A nanobody against a universal stress protein

Our starting design is a 113-residue nanobody that sits against helices and adjoining loops of a universal stress protein from Noviherbaspirillum. Every structure and every change in binding here is a computational estimate, not a measurement.

The target: MKILIALDGSDCSKLVQKYVTTHPALFDAPHDCMALTVVPDVPPHAAAVVGKNVVTNYIREEAEKVLSPVRRFFEENGYNIKTQFKHGHAPEIIAETATKGAYDLIVMGSHGHSALGSLVTGSVTAKVLAYCKVPVLIVR

The starting binder: EVQLVESGGGVVQPGGSLRLSCVASRIPISEYNFAWYRQTPGNQRDWLATIRPNGFKVYADSVKGRFTVSRDNAKNTVYLQMNSLRPEDTALYYCRDNFLDYWGQGTLVTVSS

The predicted pose of the binder on its target:
């Protein structure tokens, strides 16, 4: 199976990482896991002021703040995880990536950074479920 | 509460061997990733080896070929077999459960003449 793991560096996201590494029957070879993080776009007026090169580097650096610890965590737990980043509105990017990449499963947390400590399902998770026919495993 | 107790540390000559033990309480070691770390004064803890629920083992390059992680599920114990020890292996050695993030208190290994 091809599995897309959506991560944003939040506490819920860290629970996803722990779940994946402790369930090798579900996630190890022959299954193919890809870790994805989605960086929010820079507001257009700020992008115009600082220039394209600064925006591109900023997005890459923000993605690495999430993905570098993710790669280290997986390596130290015996998994060489593939990683990628994209930028945009997270629910659409996750749903599009999973659909166009022919993924069989999306794995994500119930909440992300933007959940503001909410006791309800996060808006990203809810929107992915609404946008996408790919099965979703929610770790909480 | 989950408790991890390391033992087996001591003083050994260069080229010698030691086997460290980590006895886990209230957590089945077969269901989680368990890892060994070491720490020298003034430095961060360095990862050494991990054993996964399926029995897969992974090692840091610095110890690969000299150290072996293993477990005995019946004794709920994780082991670190350390061979060909060098003075730079002198450290406080910890086991860790990476799911609940519990650490043991550590066992001291000293490699010196």
């Amino acid at each position: 199976m091809k599995i897309l793991i959506a991560l944003d560096g939040s506490d819920c996201s860290k629970l996803v990482q722990k779940y994946v590494t402790t369930h090798p029957a579900l996630f190890d070879a022959p299954h193919d896991c890809m870790a994805l993080t989605v960086v929010p776009d820079v507001p257009p007026h700020a992008a115009a002021v600082v220039g394209k090169n600064v925006v591109t580097n900023y997005i890459r650096e923000e993605a690495e703040k999430v993905l570098s610890p993710v790669r280290r965590f997986f390596e130290e737990n015996g998994y060489n995880i593939k990683t990628q980043f994209k930028h945009g509105h997270a629910p659409e990017i996750i749903a599009e990536t999973a659909t166009k990449g022919a993924y069989d499963l999306i794995v994500m947390g119930s909440h992300g950074h933007s959940a503001l400590g909410s006791l309800v399902t996060g808006s990203v998770t809810a929107k992915v479920l609404a946008y996408c026919k790919v099965p979703v495993l929610i770790v909480r | 509460e989950v408790q991890l107790v390391e033992s087996g540390g001591g003083v050994v000559q260069p080229g010698g061997s030691l086997r460290l033990s980590c006895v886990a309480s209230r957590i089945p070691i077969s269901e989680y990733n368990f890892a060994w770390y070491r720490q020298t004064p003034g430095n961060q803890r360095d990862w050494l080896a991990t054993i996964r629920p399926n029995g897969f083992k992974v090692y840091a390059d610095s110890v690969k070929g000299r150290f072996t992680v293993s477990r005995d599920n019946a004794k709920n114990t994780v082991y670190l077999q350390m061979n060909s020890l060098r003075p730079e292996d002198t450290a406080l050695y910890y086991c860790r459960d990476n799911f609940l993030d519990y650490w043991g208190q550590g066992t001291l290994v000293t490699v010196s003449s």

Numbering runs sequentially along each chain, without an antibody scheme. In the binder's CDR1, N33 hydrogen-bonds to target T21 and N77. In CDR2, R52 forms a salt bridge with target D28, while T50 joins framework residues Y37 and W47 around target E76. In CDR3, F99 and D101 meet target K18. Swaps are always in the binder, and the baseline is the best design so far.

In the first trial, Y to W at position 32, N to S at 33 and R to E at 52 probably impair binding severely. No reliable pose emerges. Glutamate puts a negative charge where R52 paired with target D28, so repulsion is a plausible contributor.

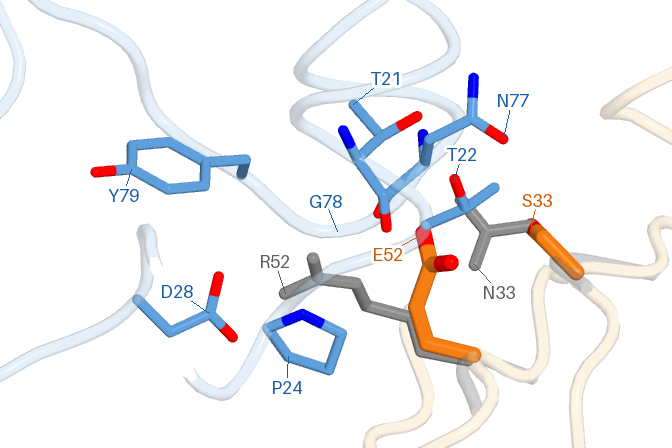
R52E and N33S, overlaid on the earlier pose near target T21, D28 and N77, with old side chains gray, new ones orange and target residues blue. Dashes in these pictures mark polar contacts in a single prediction; the text counts only contacts that most of the models share.

Per the model, T to K at 50 with D to W at 101 sharply lowers affinity. The binder cannot be placed with confidence. Tryptophan cannot replace D101's salt bridge to target K18, and lysine may be too long where T50 bonded to the target's E76 backbone.

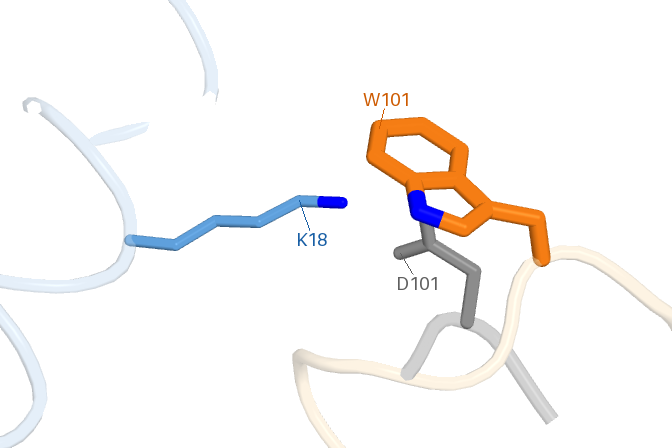
D101W, overlaid on the earlier pose beside target K18.

Next come Y to T at 32 and F to I at 99: predicted binding goes up. Y32 only grazed target T22, and threonine makes no lasting contact. I99 keeps phenylalanine's backbone hydrogen bond to target K18 and its packing against K18 and T22. These contacts don't explain the gain, but both swaps enter the baseline.

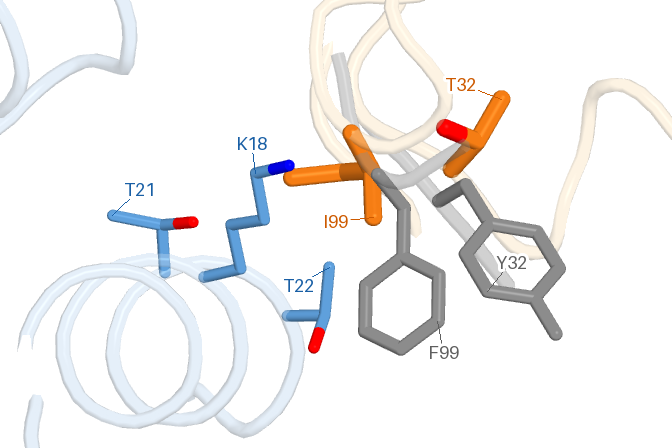
F99I and Y32T with target K18, T21 and T22.

N to P at 33 is classed as affinity-enhancing by the prediction. Proline gives up hydrogen bonds to target T21 and N77 and rests against F73 and N77, while binder P53 gains contact with target T21 and T22. A compact, nonpolar ring apparently suits this spot, and may also stiffen the loop. We keep it.

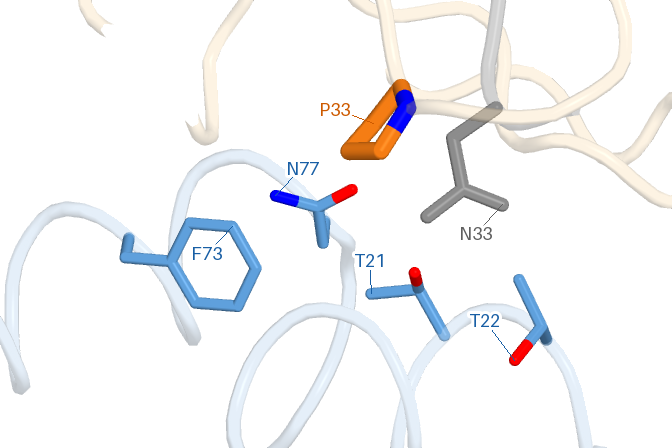
N33P with target T21, T22, F73 and N77.

N to D at 54 probably makes little difference to binding. Both similarly shaped side chains lie against target P24, so the added charge seems tolerated here. The baseline stays.

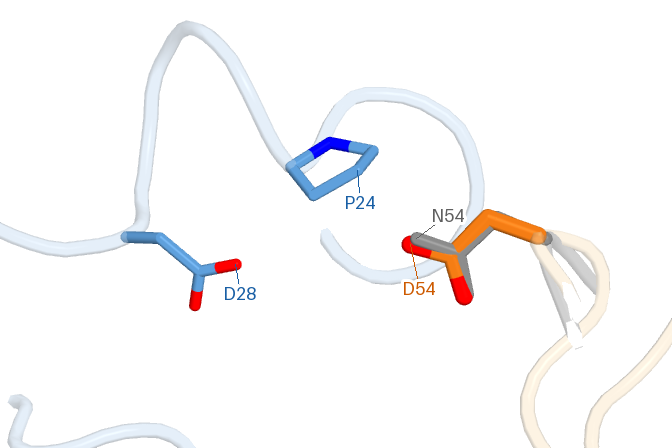
N54D with target P24 and D28.

In the model, I to F at 99 with D to E at 101 greatly reduces affinity. I99 lay against target Q17, K18 and F73, whereas phenylalanine touches K14 and K18. E101 gains a salt bridge to target K14, but binder R96 loses one to target E76, and P53 leaves target T21 and T22. A new charge pair evidently need not offset losses elsewhere.

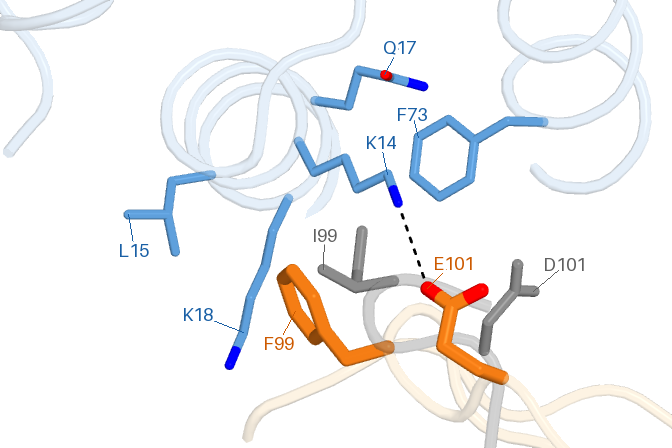
I99F and D101E with target K14, Q17, K18 and F73.

With N to Y at 98, computed binding is about level with the baseline. Tyrosine keeps the contact with target F73 and the hydrogen bond to E76, and adds packing against E76. But binder Y37 loses its packing there and R96 its salt bridge, perhaps making an even trade. The swap is set aside.

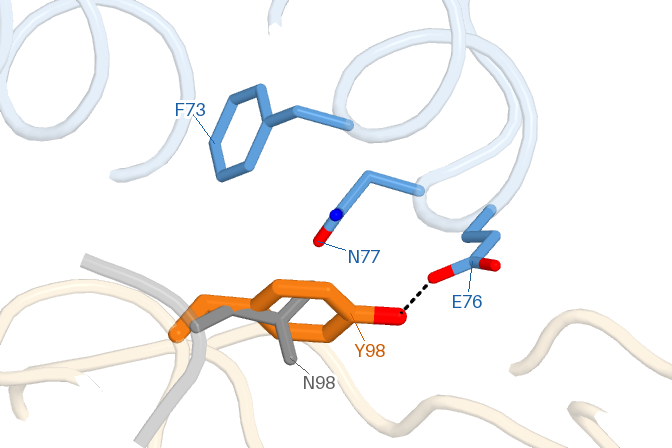
N98Y with target F73, E76 and N77.

The pair P to L at 33 and I to L at 99 comes out as strongly affinity-reducing in the prediction. L33 touches target T21 and N77, while L99 touches T22 and hydrogen-bonds through its backbone to K18. Both positions lose target F73, suggesting that shape matters as well as hydrophobicity.

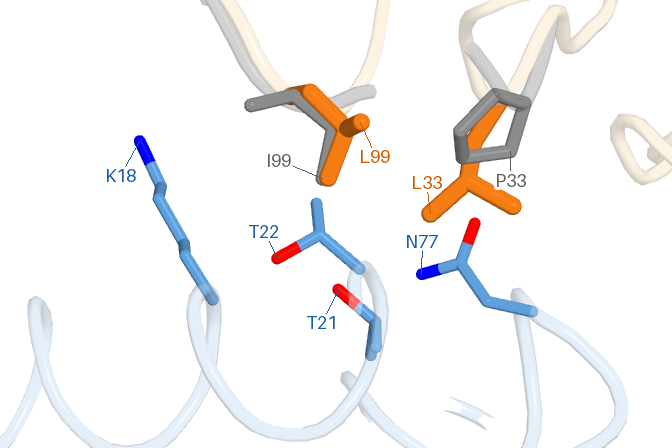
I99L and P33L near target K18, T21, T22 and N77, with the old binder overlaid on the new pose.

V to N at 58 with I to E at 99 probably weakens binding a great deal. No convincing complex forms. Valine lay against target N77 and G78, and isoleucine against Q17, K18 and F73. Polar replacements may be costly to bury there.

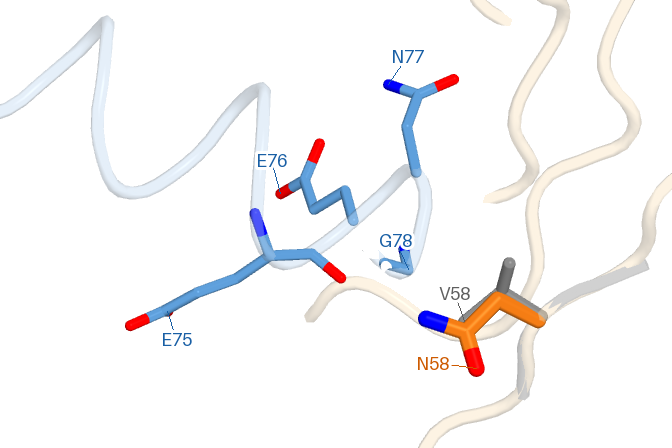
V58N, overlaid on the earlier pose near target E76, N77 and G78.

According to the model, E to P at 31, T to S at 50 and P to V at 53 lower affinity steeply. The pose becomes uncertain. E31 only brushed the target, serine retains T50's hydroxyl, and valine is nonpolar like P53, so the old contacts offer no clear explanation.

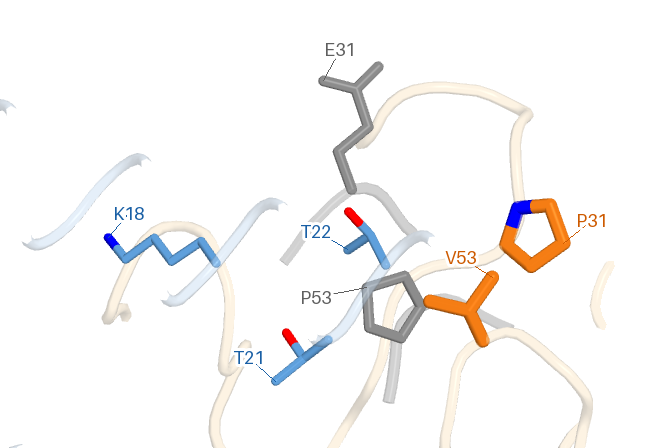
P53V and E31P with target K18, T21 and T22.

For P to Q at 33 and R to Q at 52, predicted binding falls far below the baseline, with no dependable pose. R52 paired with target D28 and hydrogen-bonded to Y79 and the N77 backbone. Glutamine lacks its charge and reach, and at 33 it brings a polar group toward target F73.

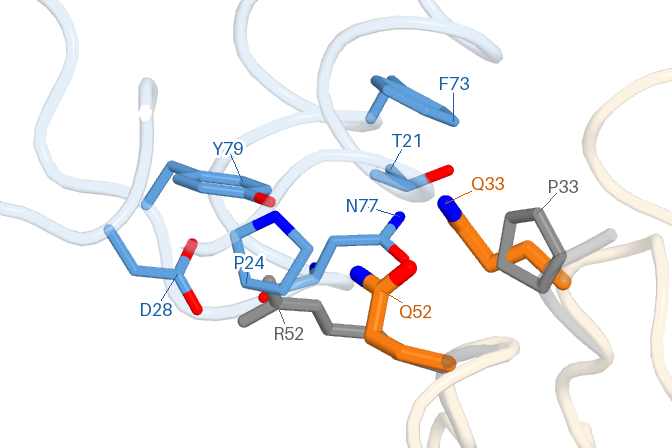
R52Q and P33Q, overlaid on the earlier pose near target D28, F73, N77 and Y79.

The prediction classes R to K at 52 with P to A at 53 as strongly affinity-reducing. The binder finds no settled position. Lysine keeps the charge but may miss arginine's spread of hydrogen bonds, while alanine offers target T21 and T22 less surface than proline.

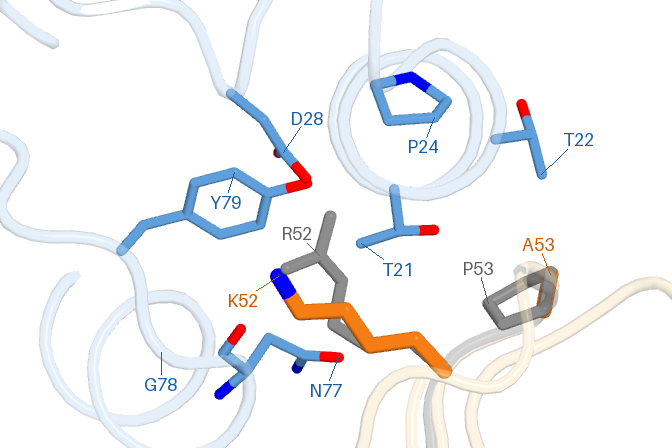
R52K and P53A, overlaid on the earlier pose near target T21, T22, D28 and Y79.

P to L at 53, N to H at 54 and I to D at 99 probably damage binding badly. Again the placement is unreliable. Aspartate puts a charge where isoleucine met target F73, though the bulkier residues near target T22 and P24 could also be responsible.

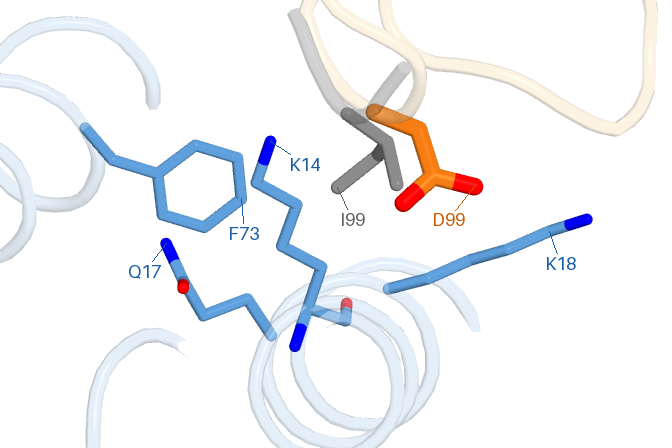
I99D, overlaid on the earlier pose near target Q17, K18 and F73.

Per the model, E to R at 31, N to D at 54 and I to L at 99 lower affinity. R31 makes no lasting contact, and L99 trades target Q17 and F73 for T22. D54 now sits near the like-charged target D28, and binder R52 loses its hydrogen bonds to target N77 and Y79. Any of these might contribute.

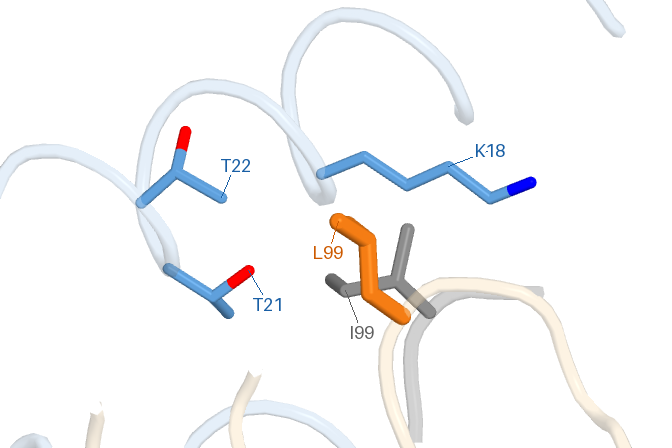
I99L near target K18, T21 and T22, with the old binder overlaid on the new pose.

Now take P to Y at 33, R to M at 52 and I to Q at 99: computed binding goes down. The binder adopts a different pose, with Y33 along target P40 to P43, M52 against target Y58 and Q99 against target P40. Methionine cannot pair with target D28, which may help explain the move.

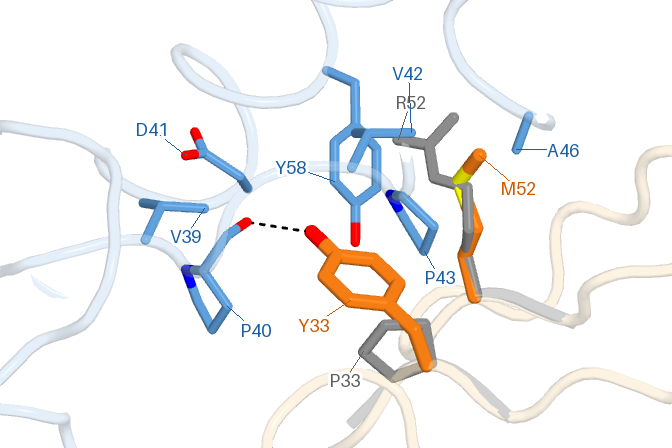
P33Y and R52M near target P40 to P43 and Y58, with the old binder overlaid on the new pose.

F to M at 34, P to I at 53 and N to Y at 98 are together predicted to enhance affinity. Position 34 has no lasting target contact either way. I53 covers target T22 and P24, where proline covered T21 and T22. Y98 keeps target F73 and E76 and adds N77. Binder I99 and D101 also regain their polar links to target K18. Since Y98 alone was about neutral, the gain probably involves the other swaps or the combination. All three are kept.

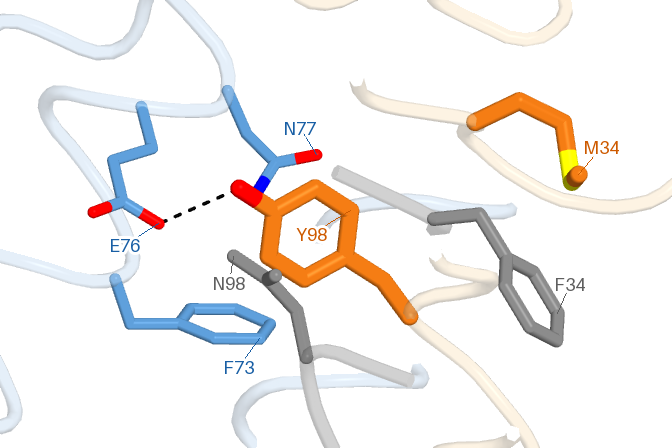
N98Y and F34M with target F73, E76 and N77.

That design is the best overall, carrying T32, P33, M34, I53, Y98 and I99. Its predicted binding is far better than the start's, though the modelled interface is only moderately confident.

The final binder: EVQLVESGGGVVQPGGSLRLSCVASRIPISETPMAWYRQTPGNQRDWLATIRINGFKVYADSVKGRFTVSRDNAKNTVYLQMNSLRPEDTALYYCRDYILDYWGQGTLVTVSS

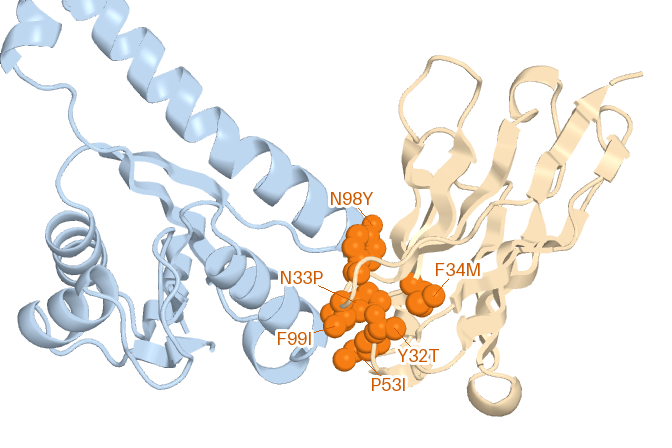
The final complex, with the target pale blue, the binder pale orange and side chains that differ from the start as orange spheres.

So what does this target want? The predictions favor a mixed polar and nonpolar face: arginine at binder position 52 for target D28, N77 and Y79, aspartate at 101 for target K18, and hydrogen-bonding Y37 and T50, with W47 alongside, for target E76. Around these they favor close packing: isoleucine at 99 against target K18 and T22, isoleucine at 53 and N54 near target P24, V58 against target G78, and asparagine or tyrosine at 98 by target F73. Proline at 33 is the only swap that helps when tried alone, although it is not among the final design's main contacts.

The predictions argue against replacing R52, even with lysine, against polar or charged residues at 99, and against assuming leucine can stand in for isoleucine there. Each of those warnings comes from combined swaps, so the blame on any single residue remains an inference.